Editing a helical minibinder against a cohesin domain-containing protein

The starting design is a 94-residue minibinder that lays two of its three helices across the strands and adjoining loops of its target, a cohesin domain-containing protein from the Bacteroidota/Chlorobiota group.

Target sequence: MSQRKTYRYKNLSVAVQDNEDVTFTVDFISDVNTSYTLVDIPGNNDPEIDDEGSALLGKGSDLRSEKTIVVCDVDNLADQEDRITINFLVNGEVIVPFDKPKSEEPRPIIVLKIKFPEP

Starting design: DEWEERIRRLAAKFARRVAERIREVRDDDDGDDGERRFRAEFRRLLNHGFLMVEALIDDDDDDGSVDLRRAIDYMEELLEGVFRYAFAVFAALQ

The two are predicted to dock like this:
Amino acid sequence: MSQRKTYRYKNLSVAVQDNEDVTFTVDFISDVNTSYTLVDIPGNNDPEIDDEGSALLGKGSDLRSEKTIVVCDVDNLADQEDRITINFLVNGEVIVPFDKPKSEEPRPIIVLKIKFPEP
Amino acid sequence: DEWEERIRRLAAKFARRVAERIREVRDDDDGDDGERRFRAEFRRLLNHGFLMVEALIDDDDDDGSVDLRRAIDYMEELLEGVFRYAFAVFAALQ
């Protein structure tokens, strides 16, 4: 049975202040037709990003109780692309510079597991 | 137990999102297109819910402490309940 490859980035840590707004960004450098990012955070609100863009996750103090889990589902990359290049950012800082050949997996699933400790 | 609680919370969030999508379909459409769009959106939500469950299962670094079968059974039961609820609501609107 053929399965899509999952790329996992565990133990990511980004220090944030208690009252600091935390924004997560998916920035596609490669041209994408269809992708979807879901973020599991503490509480009853799960931010979503269609293709690329930013989502407010909340205050640092609200996010500290458990890991934030990000699942990025790259369903359809533009045909002309040879590489899948995506920057994942927290508050404007690149935390994962994803860059893989499309030939390795044309429809990757990318999982980030992020903690937000105090500085 | 923290792992199970996180799965239950994810399933509850997923169930809520399905209910919201059903209301959106109901409010936006008055016919066969509504059911077809609901089915397409429901399949997408299920796929993404399963991808998130897989990510959560991998969250526990203690390989021996995670009951993968039990976690899948919980999600399956919750999704089945959500599915029946969604169809009941959609059918009542027809």

Helix 1 of the binder presents a row of basic side chains, R6, R9, K13, R17 and R21, to the target's acidic D40, D46, E48 and E66. Helix 2 makes more hydrophobic contacts: binder M52 rests among target L38, V39, D40, I69 and V71, flanked by binder H48, L51, A55 and L56. In the following loop, binder D58 and D59 meet target R8, K10, K67 and K113.

All structures and outcomes here come from computer prediction, and none has been measured. Each variant is compared with the parent sequence, the best design up to that point.

1. M52F/D58E is predicted to bind more weakly. In the parent sequence, M52 lies on the target's strands and D58 forms salt bridges with target R8, K10 and K113. The variant cannot be placed reliably on the target. A rigid ring may fit poorly where methionine can bend, or the longer acid may misalign with its partners, but the two effects cannot be separated.

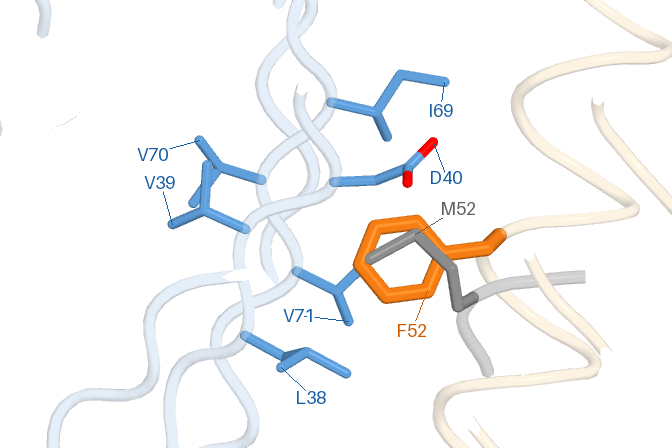
M52F is shown with the old side chain in gray, the new one in orange, and target L38, V39, D40, I69, V70 and V71 in blue. These views use one predicted model apiece and draw its polar contacts as dashes; the text goes by what most predictions agree on, which may be fewer bonds.

2. L51K is disfavored by the calculation. The leucine on helix 2 rests against target I109, and with lysine no dependable binding arrangement emerges. The likely cost is that of putting a charge against a nonpolar surface.

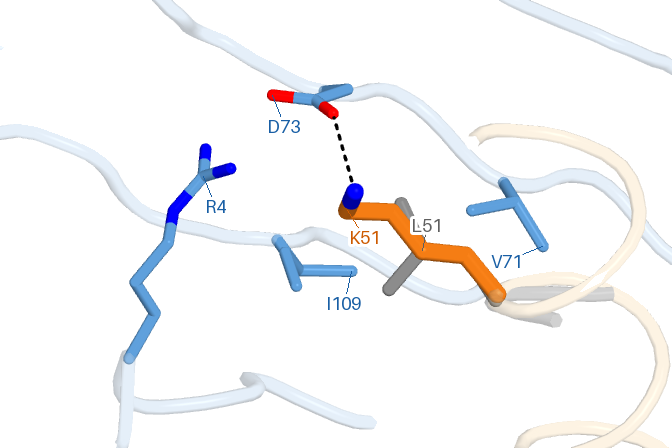
L51K is shown with target R4, V71, D73 and I109.

3. R17L is predicted to be harmless, but offers no gain and is not kept. The arginine on helix 1 lies against target L38 and forms a salt bridge with target E48, whereas leucine only grazes these residues and their neighbors. That salt bridge appears dispensable in the starting design, perhaps because binder R21 also pairs with target E48.

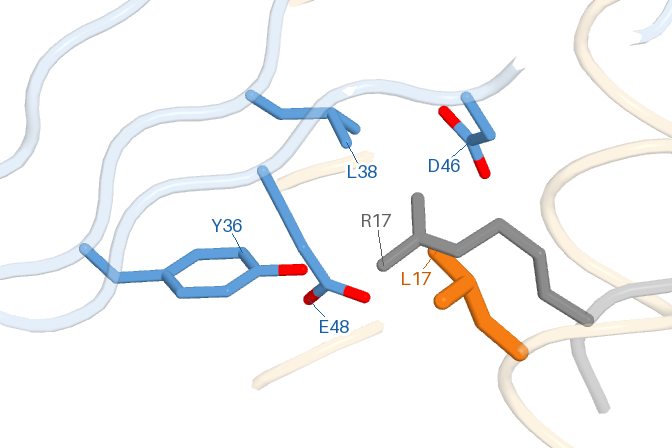
R17L is shown with target Y36, L38, D46 and E48.

4. R6K/H48M is predicted to bind more tightly and becomes the parent sequence. On helix 1, K6 gives up the arginine's salt bridges with target D40 and E66. On helix 2, M48 loses the histidine's hydrogen bond to target D73, but still touches target Y36 and D73 and now reaches L38 and V71. New salt bridges also join binder R44 to target D73 and binder E54 to target R8. The broader hydrophobic contact is a plausible source of the gain, although neither edit is tested alone.

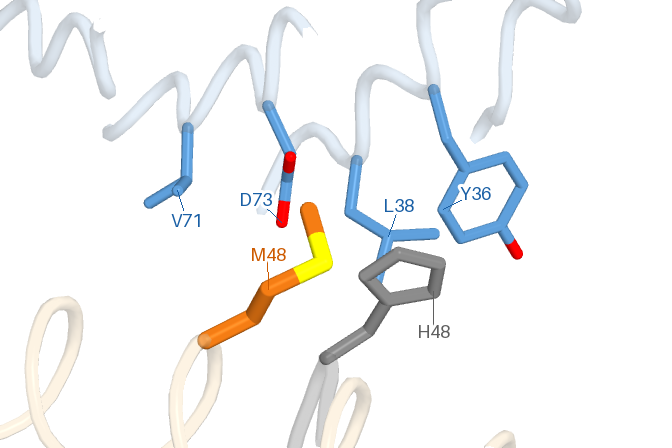
H48M is shown with target Y36, L38, V71 and D73.

5. F87L is predicted to be helpful and is carried forward. Position 87 lies on helix 3, where neither side chain makes lasting contact with the target. The only new contact, between binder K6 and target E66, does little to explain the result. An indirect effect on how the helices fit together is possible.

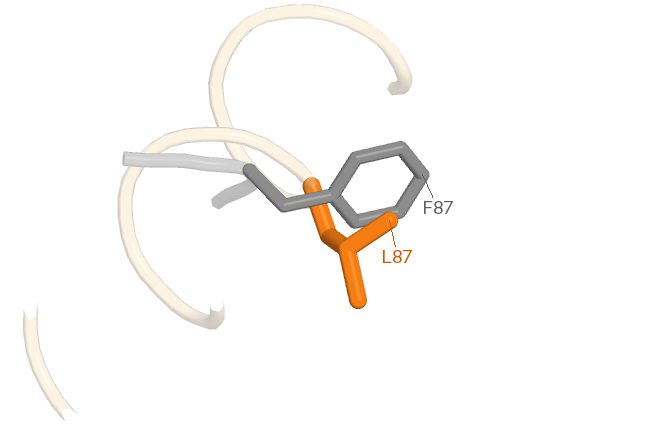
F87L is shown, with no target residue near enough to be drawn.

6. The E54V variant is expected to be a weaker binder. The glutamate on helix 2 forms a salt bridge with target R8, which the short, uncharged valine scarcely reaches. Helix 1 contacts also change: binder R21 gains target Y36 and E48, while binder K13 and R16 lose target N44. The lost charge pair is the most direct explanation.

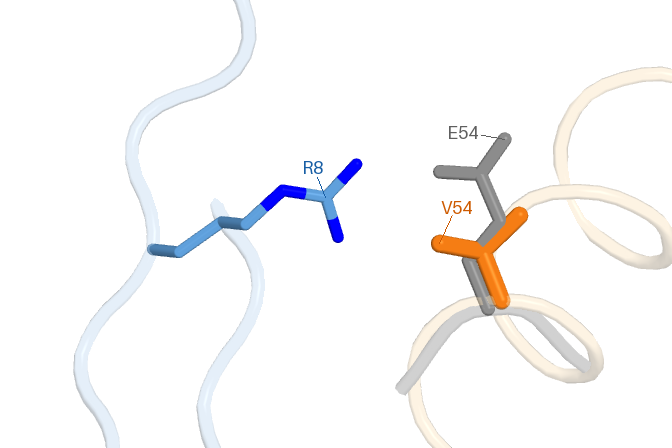
E54V is shown with target R8.

7. K13H/R44K is predicted to be harmful. K13 on helix 1 pairs with target D40 and hydrogen-bonds to the backbone of target I41 and G43. Histidine, shorter and mostly neutral, instead contacts target L38, D46 and E48. On helix 2, R44K trades salt bridges with target D73 and D75 for one with target D50. The new contacts apparently do not make up for the old, but either edit could be responsible.

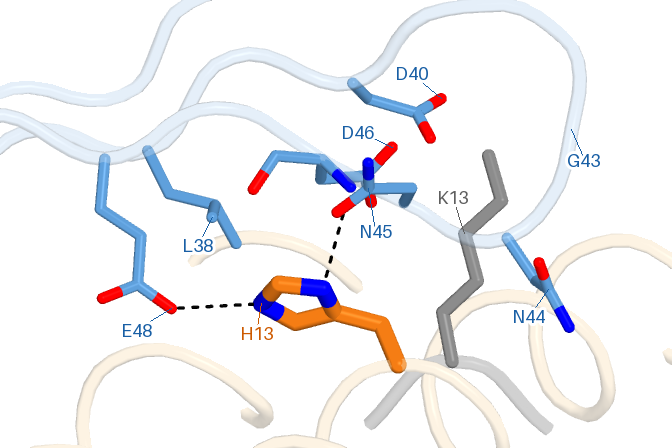
K13H is shown with target L38, D40, G43, N44, N45, D46 and E48.

8. M52A is predicted to bind much more weakly. Alanine lacks most of the side chain that spans target L38, V39, D40, I69 and V71, and the calculation no longer finds a convincing placement for the binder. This suggests that M52 anchors helix 2 on the strands.

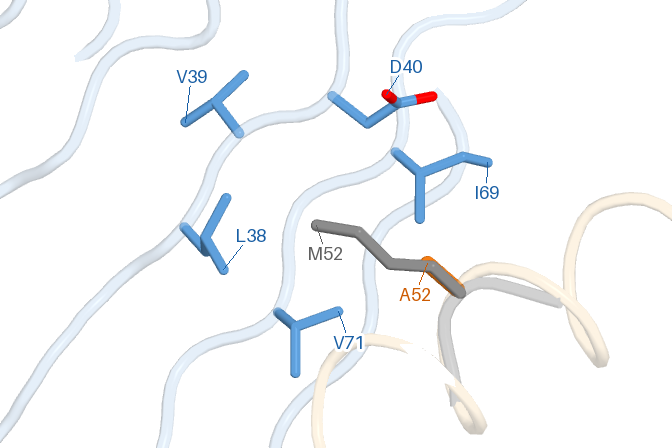
M52A is shown with target L38, V39, D40, I69 and V71.

9. K6P leaves the prediction essentially unchanged, and the parent sequence keeps its lysine. Proline drops the contact with target E66, while binder L56 gains one with target I69. Since proline also tends to disturb helices, its tolerance suggests that the interface asks little of this position near the start of helix 1.

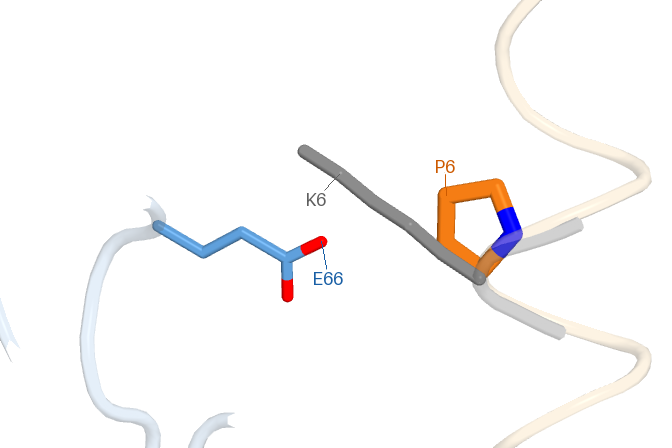
K6P is shown with target E66.

10. F38G is favored by the calculation and joins the parent sequence. Neither residue at this helix 2 position has a persistent contact with the target. Elsewhere, binder R21 gains a hydrogen bond to target Y36 and a salt bridge with target E48, but the disfavored E54V variant gains these too, so they are an incomplete explanation. Glycine usually destabilizes a helix, and the result should not be taken as a general rule.

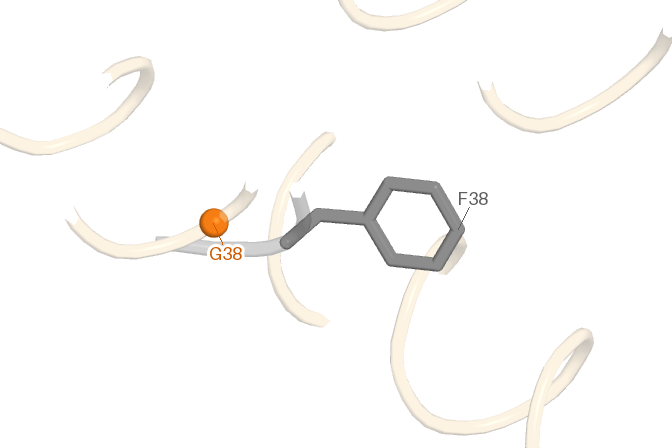
F38G is shown, with no target residue in drawing range.

11. I7V/E20R is predicted to bind more weakly. Both edits lie on helix 1. Position 7 has no regular target partner before or after, while R20 adds a salt bridge with target E48, so the contacts do not account for the decline. Target E48 already pairs with binder R17 and R21, and another arginine may crowd like charges together. Alternatively, the smaller valine may loosen the binder's own packing.

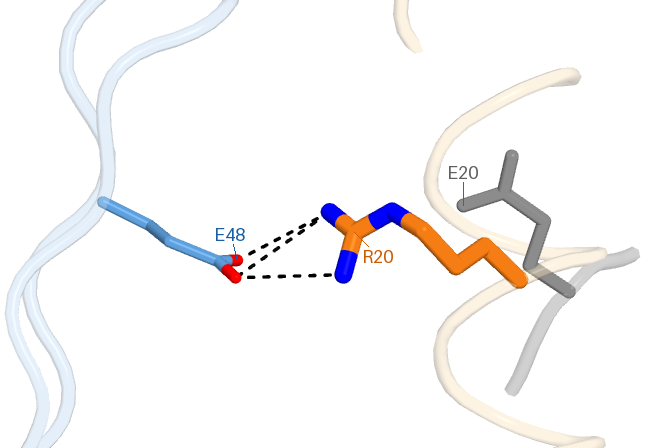
E20R is shown with target E48.

12. The M52L variant is expected to be a much weaker binder. Leucine still touches target D40, I69 and V71, but misses L38 and V39. Binder L10, K13 and M48 also lose contacts. Together with the alanine result, this suggests that a nonpolar side chain is not enough, and that the site favors methionine's long, unbranched shape.

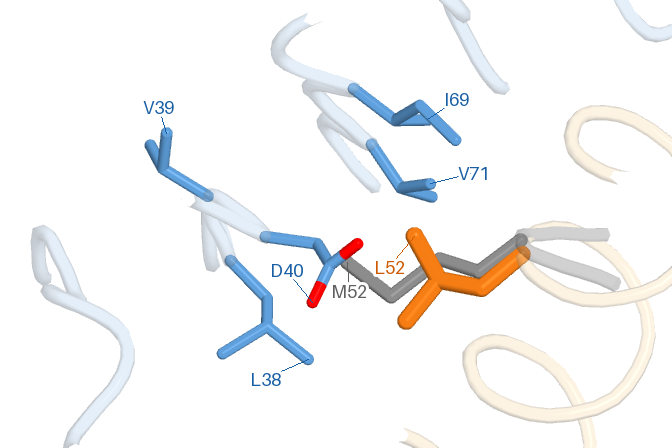
M52L is shown with target L38, V39, D40, I69 and V71.

13. M48R is strongly disfavored by the calculation. Methionine covers target Y36, T37, L38, V71 and D73, whereas the arginine variant has no well-defined position on the target. Although target D73 offers an opposite charge, much of this patch is nonpolar, and burying arginine there probably costs more than a salt bridge could repay.

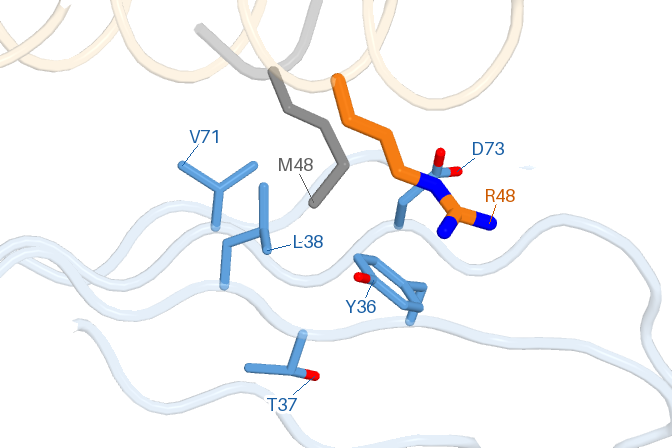
M48R is shown with target Y36, T37, L38, V71 and D73.

14. R17I/V89L is predicted to be very harmful. Isoleucine keeps the contact with target L38 but loses the hydrogen bond to the target's D46 backbone and the salt bridge with its E48. Position 89, on helix 3, stays out of the interface. Because R17L is tolerated in the starting design, loss of charge alone is a doubtful explanation. Isoleucine's branching near the backbone, which suits helices less well, could contribute, as could V89L or the changed parent sequence.

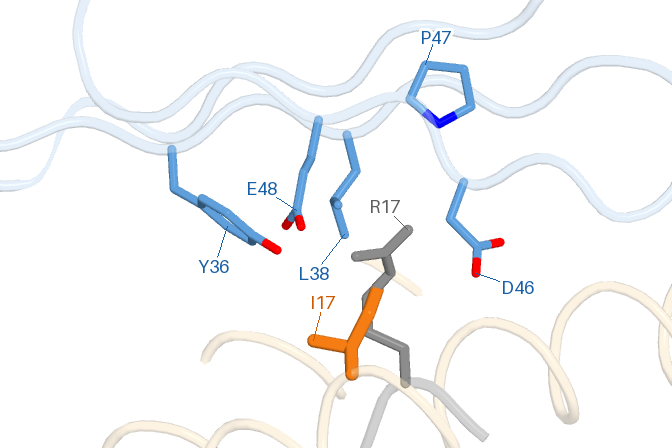
R17I is shown with target Y36, L38, D46, P47 and E48.

15. R9K is predicted to bind far more weakly. The arginine on helix 1 forms a salt bridge with target E66, while lysine holds no lasting contact despite its equal charge. Arginine's longer reach and its broad, hydrogen-bonding guanidinium group probably matter here.

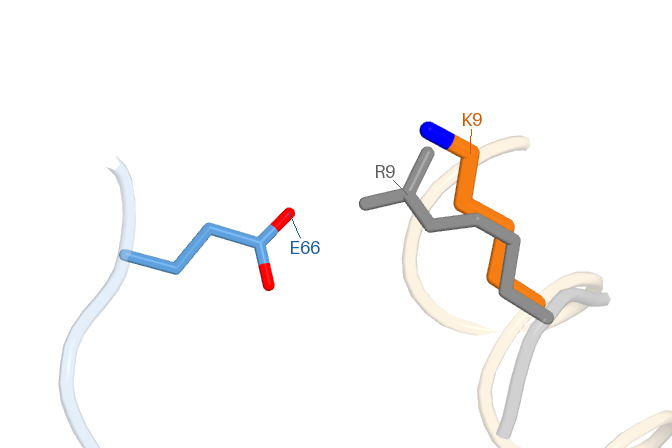
R9K is shown with target E66.

16. The calculation strongly disfavors R16Y. From helix 1, the arginine donates a hydrogen bond to the backbone of target N44, and tyrosine finds no steady partner in its place. This target loop seems better served by a long, flexible donor than by an aromatic ring.

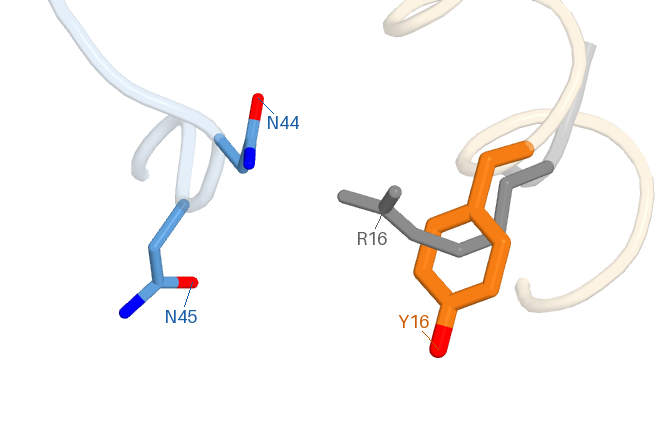
R16Y is shown with target N44 and N45.

17. R9M/R21S is expected to be a far weaker binder. M9 loses the salt bridge with target E66 and only brushes target G43 and N44, while S21 loses both target Y36 and E48. The result agrees with the sensitivity of position 9 seen with R9K, but leaves the share of R21S unknown.

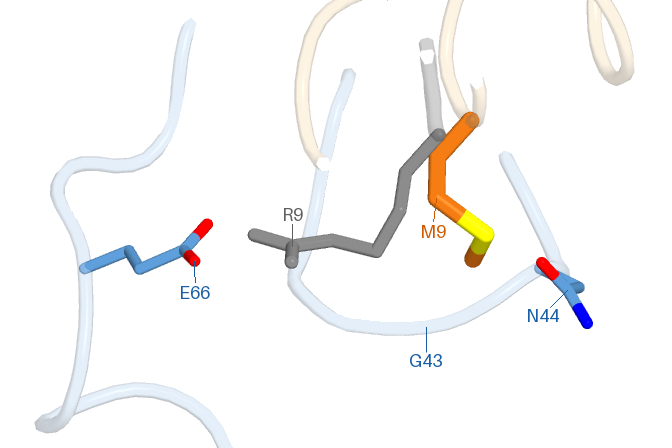
R9M is shown with target G43, N44 and E66.

The best design overall is variant 10, which carries R6K/F38G/H48M/F87L. It is predicted to bind much more tightly than the starting design, and its interface is modelled with confidence.

Final design: DEWEEKIRRLAAKFARRVAERIREVRDDDDGDDGERRGRAEFRRLLNMGFLMVEALIDDDDDDGSVDLRRAIDYMEELLEGVFRYALAVFAALQ

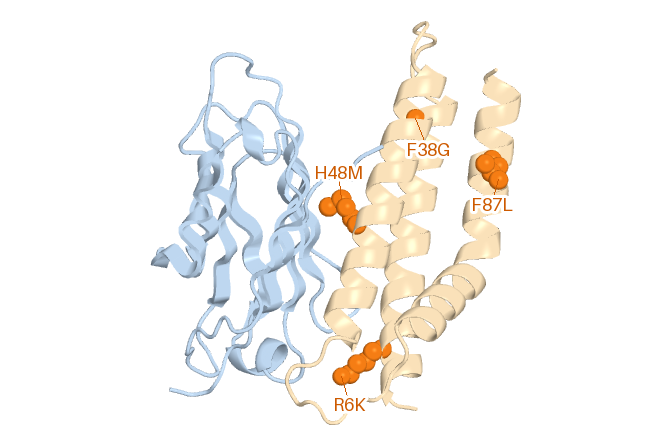
The final complex is shown with the target in pale blue, the binder in pale orange, and the side chains that differ from the start as orange spheres.

Against this target, the predictions favor a hydrophobic center bordered by complementary charges. Helix 2 supplies the center: methionines at binder positions 48 and 52 spread over target Y36, L38, I69 and V71, and binder L51 covers target V71, I109 and V111. Positive charge at 48 or 51 is disfavored, as is a shorter or branched side chain at 52.

Along the target's acidic side, the predictions favor long basic side chains. The clearest cases are binder R9, paired with target E66, where even lysine falls short, and binder R16 at the target's N44 backbone. Binder K13, R21 and R44 fit the pattern, though they are edited only in pairs, while positions 6 and 17 each tolerate a neutral replacement. On the target's basic side, binder E54 is favored over valine opposite target R8, and binder D58, D59 and D60 pair with target K10 and K67. Positions outside the interface, such as binder 38 and 87, can yield predicted gains, but the central methionines and the arginines at 9 and 16 are best preserved.